Target, a bacterial FMN-binding negative transcriptional regulator from Pseudomonadota: MYNPSHFRVADTQAIANLIRQHPLGLLISQSPDGVQASPIPFLYFPEEGEQGVLRAHMARANPHWKLLAADPACLVVFQGEQGYISPSWYASKATTHQVVPTWNYVMAQMRGTLAATDDADWLQSQISALTRLQETGRPDPWHVTDAPADFIDRQKRAIVGLEITVTSIEGKWKLSQNRSPADQAGVIENLRNGDGLSGERALAQAMESSGKT

Starting design, a 65-residue minibinder: MKRSEFEAMNPSELVQALAEMDAAKDDDGLLDFLDFYNPSGIDDPAVLQKLQEVMDARFGGLFQA

Predicted starting complex, target first:
């Protein structure tokens, strides 16, 4: 990935936090019929193995897992906060006029090898862990055990478990770190005062947290 | 419906069987079809499309984005 040093993130905890907050990853692989992509919610276990393990499931009717069984090399892309940056938000516009539009974004690119499983206990654990992540902090959290057991057993027959052994990680926090503090402050202020519909407030917070390093 | 019945079917018959099981709300039959289909090596586009439609309608809500 094109990743200038200003934007590089290698900190495992920052990568794990990104995946926890934005678990819907894009699973990508080559096949004889071209590049395949599936949107999949993942859990990341950074302490397992050398660079961690990603766990998920997909529909058994989705042929992508069968293609990966034949050729298990894959890529998973996680995308976090993102937004358009107007040149009008830079303090430098009034002085140098040397400003252009861009996008700011937070992302991680993870390479690995996929193994599929239909083990019912493995699937139960994966479904329960993903549900717990999403339900924790809600006023009346839902649990997998709230549904009838025979209904859940049928649901598990319709899915396949995915385990990806991670072999490389590339993090990119493109948050105007290459610009002056005055330019960064102008961007943060304008993102914070946005309507919130495009995620501008979340992007402003990510820029502030990055500046405190 | 049993695996031996599906194994005897051509692609048009498989599509019809999926449509009938969906109309009857036969969840166990659809899951038995899926157990047949995965190892079958069948790659007929009409069968795959119909399978995806009925499986999404019956099982697509839980844990799928």
């Amino acid at each position: 990935m094109y990743n200038p040093s200003h934007f590089r993130v290698a900190d495992t905890q920052a990568i794990a936090n990104l995946i926890r907050q934005h678990p819907l990853g894009l699973l990508i692989s080559q096949s004889p019929d071209g590049v395949q992509a599936s949107p999949i919610p993942f859990l990341y276990f950074p302490e397992e193995g050398e660079q961690g393990v990603l766990r998920a499931h997909m529909a058994r009717a989705n042929p992508h897992w069968k293609l990966l069984a034949a050729d298990p090399a894959c890529l998973v892309v996680f995308q976090g906060e993102q937004g358009y940056i107007s040149p009008s938000w830079y303090a430098s516009k009034a002085t140098t006029h040397q400003v252009v539009p861009t996008w700011n974004y937070v992302m991680a690119q993870m390479r690995g090898t996929l193994a599929a499983t239909d083990d019912a206990d493995w699937l139960q654990s994966q479904i329960s862990a993903l549900t717990r992540l999403q339900e924790t902090g809600r006023p009346d959290p839902w649990h997998v055990t709230d549904a009838p057991a025979d209904f859940i057993d049928r649901q598990k027959r319709a899915i396949v478990g995915l385990e990806i052994t991670v072999t490389s990680i590339e993090g990119k926090w493109k948050l105007s770190q290459n610009r002056s503090p005055a330019d960064q402050a102008g961007v943060i202020e304008n993102l914070r005062n946005g309507d919130g519909l495009s995620g501008e407030r979340a992007l402003a917070q990510a820029m502030e947290s990055s500046g405190k390093t | 419906m049993k695996r031996s019945e599906f194994e005897a079917m051509n692609p048009s018959e498989l599509v019809q069987a999926l449509a009938e099981m969906d109309a009857a709300k036969d969840d166990d039959g659809l899951l038995d079809f899926l157990d047949f289909y995965n190892p079958s090596g069948i790659d007929d586009p009409a069968v795959l499309q119909k399978l995806q439609e009925v499986m999404d309608a019956r099982f697509g809500g839980l844990f799928q984005a």

The site on the target combines helical residues, including W65, K66, I127, L130, T131, R154, Q155, R157 and A158, with strand residues such as H57, A59 and I159 and the loop residues R60 and A61. The binder meets it with helix 3, helix 4 and a C-terminal loop. All structures and binding effects described here are computed, not measured. Each variant is compared with the parent sequence, the best design up to that point.

## Variant 1: Y37->E

Y37->E, in binder helix 3, is predicted to weaken binding. The tyrosine only grazes target K66, and with glutamate there the binder has no reliable modelled position. An acid near a lysine looks reasonable, but the ring may help support the binder's own fold.

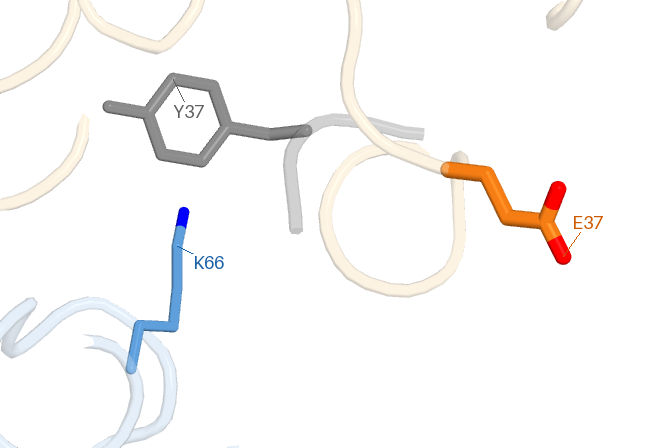
Y37->E near target K66, with the variant overlaid on the earlier design's pose, the old side chain in gray, the new one in orange and target residues in blue. Dashes in these pictures mark polar contacts in a single prediction; the text counts only contacts that most of the models share.

## Variant 2: L31->Y and Q64->Y

With L31->Y in helix 3 and Q64->Y in the terminal loop, predicted binding is weaker. In the parent sequence, L31 rests against target R154, R157 and A158, and Q64 against target A59. The variant's placement is uncertain. Either ring could be too bulky, and this pair cannot separate their effects.

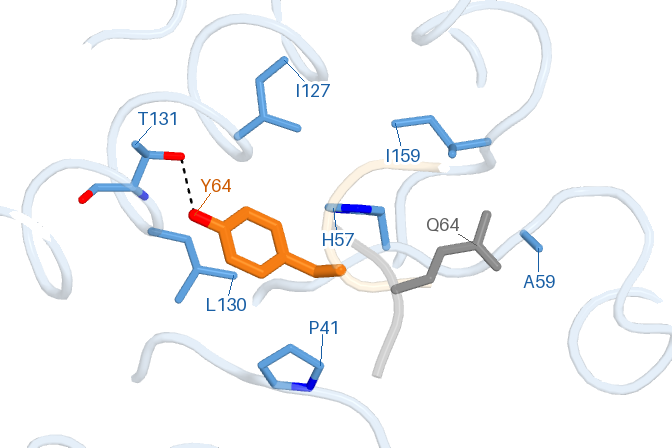
Q64->Y with target P41, H57, A59, I127, L130, T131 and I159.

## Variant 3: L51->F

L51->F, in helix 4, ranks lower. The leucine lies against target A61, while the phenylalanine variant yields no trustworthy complex. A larger, rigid side chain may fit poorly beside this loop.

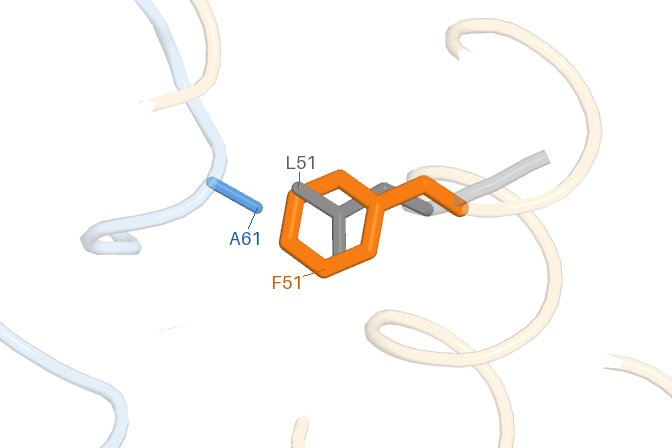
L51->F beside target A61.

## Variant 4: A57->N

A57->N, in helix 4, leaves predicted binding about the same. Neither side chain keeps a lasting contact with the target. Elsewhere, binder N38 comes to rest on target R60 as binder D35 loses its salt bridge to that arginine. The parent sequence is still the starting design.

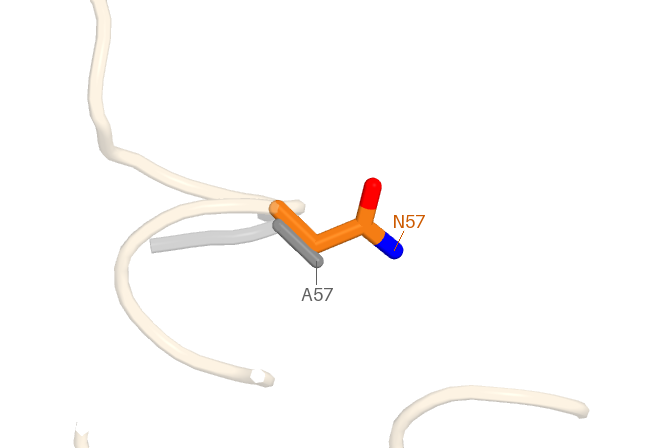
A57->N, with no target residue close enough to draw.

## Variant 5: F63->H

Predicted binding is stronger with F63->H in the terminal loop. The phenylalanine sits against target H57. Histidine keeps that contact, adds packing on target L130 and T131, and hydrogen-bonds to T131. A ring with polar nitrogens probably suits a spot that offers both a packing surface and a hydroxyl group. Although the bridge from binder D35 to target R60 is lost, this variant becomes the parent sequence.

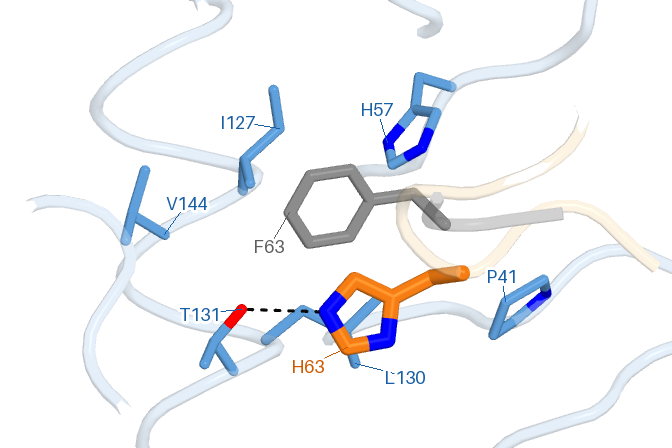
F63->H among target P41, H57, I127, L130, T131 and V144.

## Variant 6: N38->D

N38->D, in helix 3, is predicted to strengthen binding. The asparagine leans on target R60 and makes a backbone hydrogen bond to target K66. Aspartate keeps that bond, forms salt bridges with R60 and K66, and packs against target W65 and K66. Binder D35 also regains its bridge to R60, and binder L34 adds a backbone hydrogen bond to it. The likely benefit is a negative charge placed between basic residues with almost no change in shape. D38 is carried forward alongside H63.

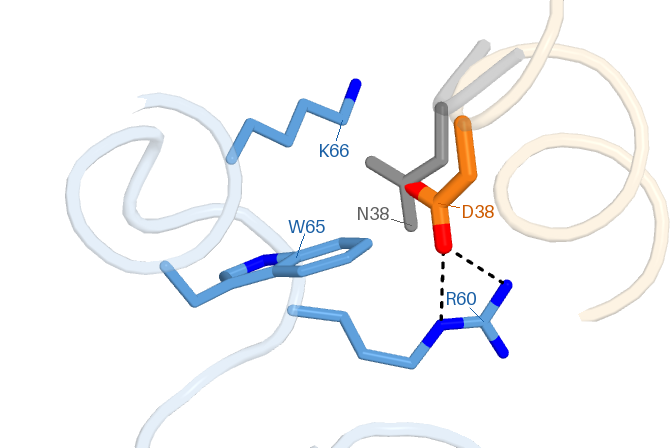
N38->D with target R60, W65 and K66.

## Variant 7: R58->N

The helix 4 substitution R58->N ranks lower. Arginine and asparagine both just brush target Q155, so the contacts do not explain the result. Asparagine's poorer fit to helices is one possibility.

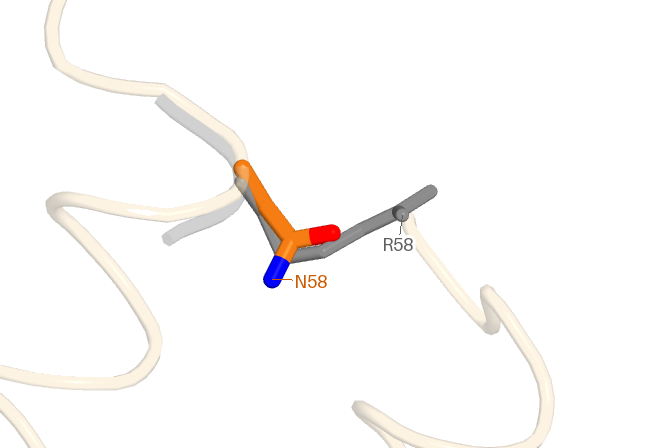
R58->N, with no target residue near enough to be shown.

## Variant 8: D35->Q and Q64->V

Together, D35->Q in helix 3 and Q64->V in the loop make predicted binding much weaker. D35 bridges to target R60 and R157, whereas the neutral glutamine only skims R157. Q64 lies against target A59 and I159, and the shorter valine keeps only A59.

Binder D38 also loses its bridge to R60 and its packing on target W65, and binder L34 its backbone bond to R60. New contacts, including binder L62 on target I152, evidently do not compensate. The missing charge is a plausible cause, but neither substitution is tested alone.

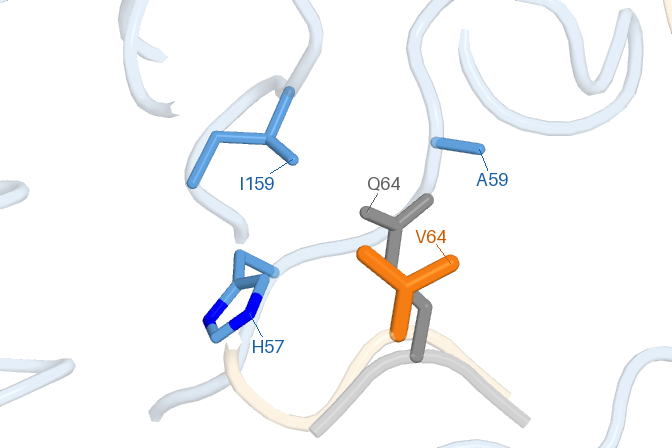
Q64->V with target H57, A59 and I159.

## Variant 9: L31->M

L31->M, in helix 3, ranks far lower. Leucine packs against target R154, R157 and A158, while methionine keeps R157 and A158 but loses R154. The surrounding salt bridges rearrange: binder D28 moves from R154 to R157, binder D27 takes up R154, and binder D32 loses R157. The backbone bond from binder L34 to target R60 also goes. Leucine's compact, branched shape may be what seats the helix so that its acids meet their partners.

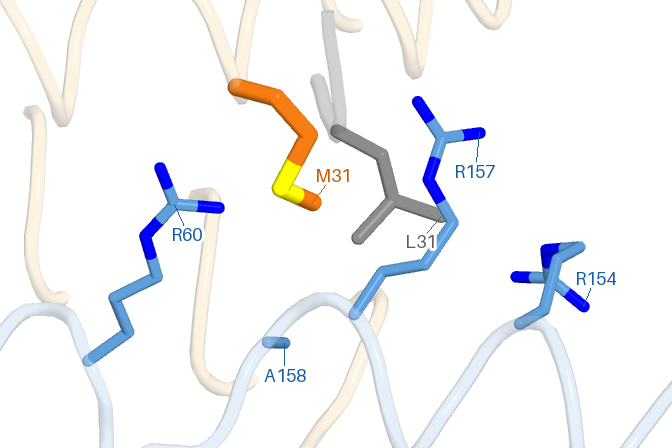
L31->M with target R60, R154, R157 and A158.

## Variant 10: Q52->M

Predicted binding is essentially unchanged by Q52->M in helix 4. The glutamine packs on target A61 and hydrogen-bonds to its backbone. Methionine cannot make the same bond and hardly reaches A61, while binder L48 gains packing on target P63. Either the bond contributes little or the new packing offsets it. The parent sequence keeps Q52.

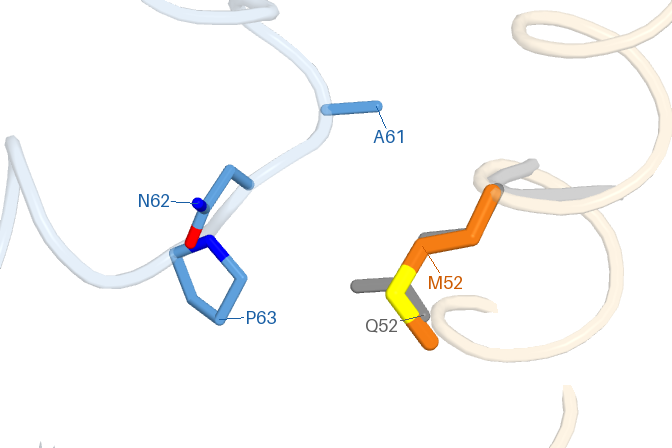
Q52->M near target A61, N62 and P63.

## Variant 11: L31->Y

On its own, L31->Y is predicted to weaken binding greatly. Tyrosine still packs on target R154 and R157 and adds a hydrogen bond to the R154 backbone, but gives up leucine's contact with target A158. Binder L34 loses A158 too.

As with methionine, the D28 bridge to R154 and the D32 bridge to R157 break, and binder D27 pairs with R154 instead. The repeated pattern suggests that shape matters more here than an extra hydrogen bond. This substitution could also account for variant 2, although that had a different parent sequence.

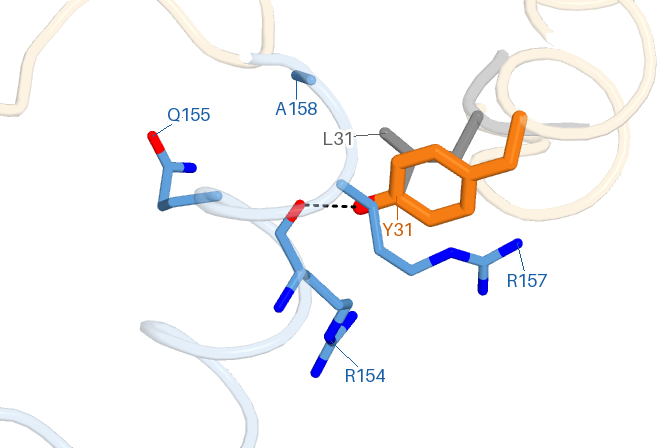
L31->Y with target R154, Q155, R157 and A158.

## Variant 12: F59->A

F59->A, in helix 4, ranks much lower. The phenylalanine ring covers target R154, Q155 and A158, and with alanine the binder cannot be placed reliably. Removing the ring probably takes away a major packing surface against this target helix.

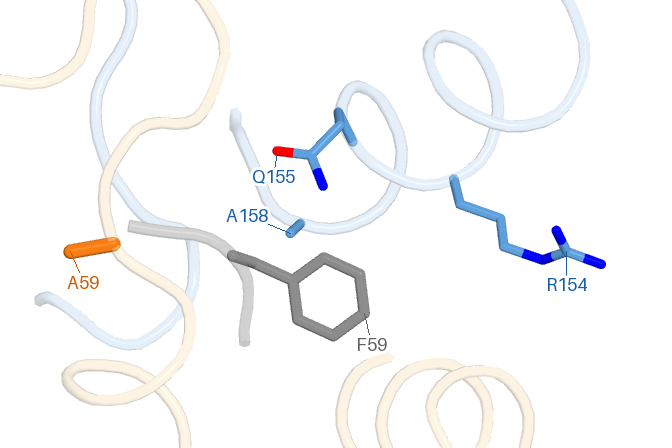
F59->A by target R154, Q155 and A158, with the variant overlaid on the earlier design's pose.

## Variant 13: F59->Q

With F59->Q, predicted binding is far weaker. Glutamine is longer than alanine, yet it too gives no dependable complex in place of the ring's packing on target R154, Q155 and A158. Both results point to a need for a broad nonpolar side chain, which may also brace the binder's own core.

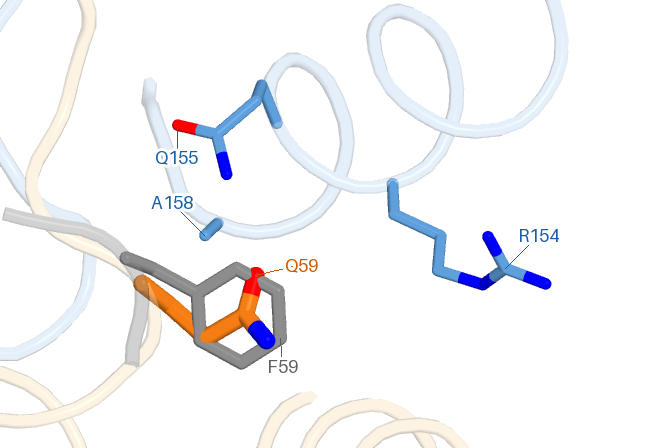
F59->Q by target R154, Q155 and A158.

## Variant 14: P39->E and Q49->R

P39->E in binder helix 3, combined with Q49->R in helix 4, ranks higher. Neither position touches the target consistently, before or after. Some contacts even disappear: binder L34 with target A158, binder L51 with target A61, and the backbone bond from binder D38 to target K66.

The contacts therefore do not explain the gain. Replacing a proline may steady helix 3, but neither substitution can be credited separately. Both enter the parent sequence.

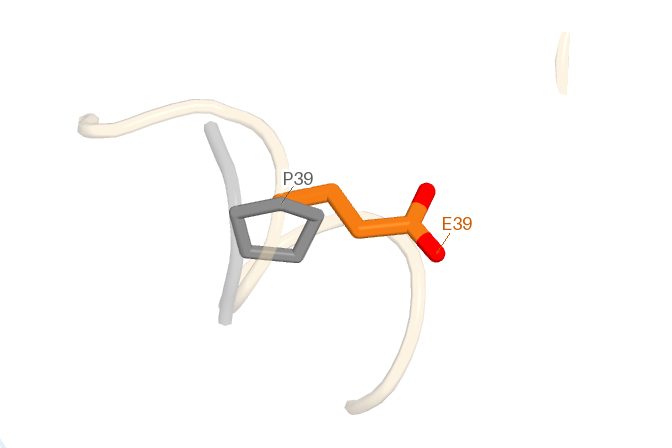
P39->E, with no target residue within drawing range.

## Variant 15: L34->A

Shortening a helix 3 side chain with L34->A is predicted to weaken binding. Alanine still meets target R60, as leucine does, but binder F59 loses its contact with target R154. The leucine's bulk may help hold neighbouring side chains in position.

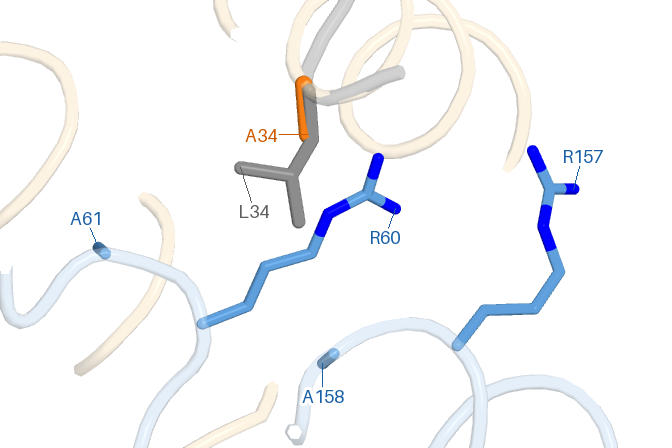
L34->A with target R60, A61, R157 and A158.

## Variant 16: L62->V

Predicted binding is weaker for L62->V in the terminal loop. Both residues make a backbone hydrogen bond to target H57 and pack against target I127. What changes is the end of the chain, where binder A65 loses contact with target P39. Valine, which is shorter and branches nearer the backbone, may shift the loop's path.

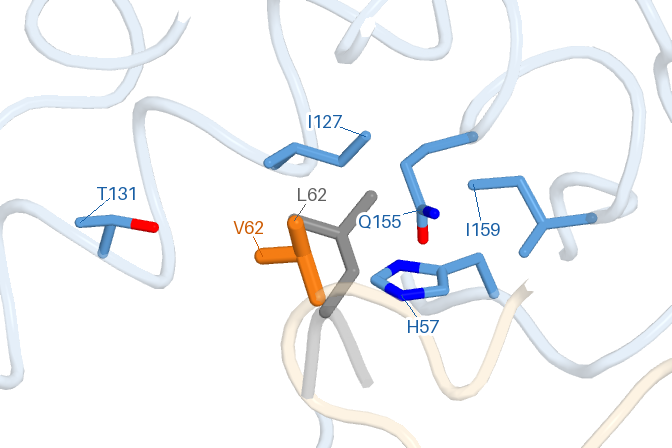
L62->V with target H57, I127, T131, Q155 and I159.

## Variant 17: D35->E

D35->E, in helix 3, ranks lower. Aspartate forms salt bridges with target R60 and R157, while glutamate, despite its identical charge, loses them and only grazes R157. Glutamine, of similar length, shows the same contact pattern in variant 8. The position appears to need both the charge and the short reach of aspartate.

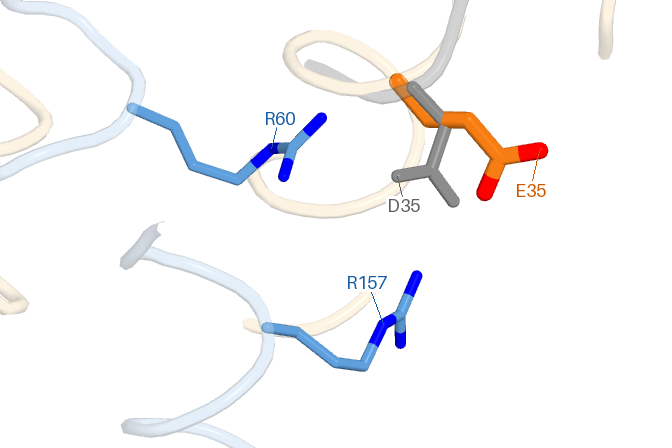
D35->E with target R60 and R157.

## The resulting design

The best design is variant 14, which carries N38->D, P39->E, Q49->R and F63->H. It ranks far higher than the starting design, and its interface is predicted with confidence.

Final sequence: MKRSEFEAMNPSELVQALAEMDAAKDDDGLLDFLDFYDESGIDDPAVLRKLQEVMDARFGGLHQA

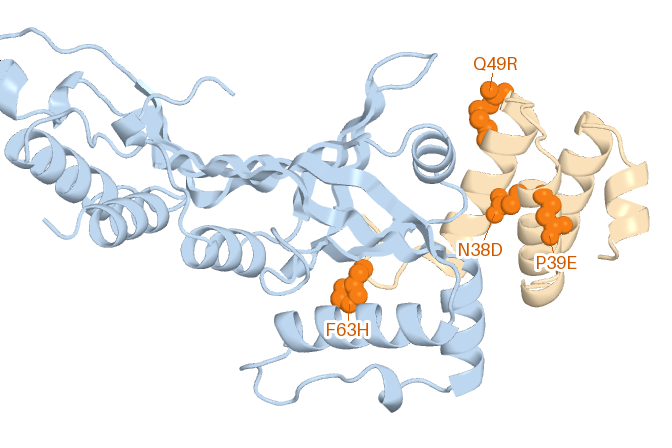
The whole final complex, with the target in pale blue, the binder in pale orange and the side chains that differ from the start as orange spheres.

## What the target wants from a binder

The predictions favor an acidic face on binder helix 3, matched to the target's basic residues. Binder D28 pairs with target R154, D32 with R157, D35 with R60 and R157, and D38 with R60 and K66. Aspartate is preferred over asparagine at 38 and over glutamate at 35, so placement appears to count as much as charge.

They also favor closely fitted nonpolar side chains among those charges: binder L31 and F59 against the target helix carrying R154 and A158, and binder L34 against target R60. On helix 4, binder Q52 and M55 meet target A61, although position 52 tolerates methionine.

In the terminal loop, the modelled preference is for leucine at 62, against target I127, and histidine at 63, where a ring can pack and also hydrogen-bond to target T131. Binder Q64 lies on target A59 and I159, but is never varied alone. Away from the interface, E39 and R49 are favored as a pair.

The predictions argue against methionine or tyrosine at binder position 31, a small or polar residue at 59, a longer side chain at 35, and trimming L34 or L62. Y37->E, L51->F and R58->N also rank lower, so a residue with little target contact is not necessarily free to change.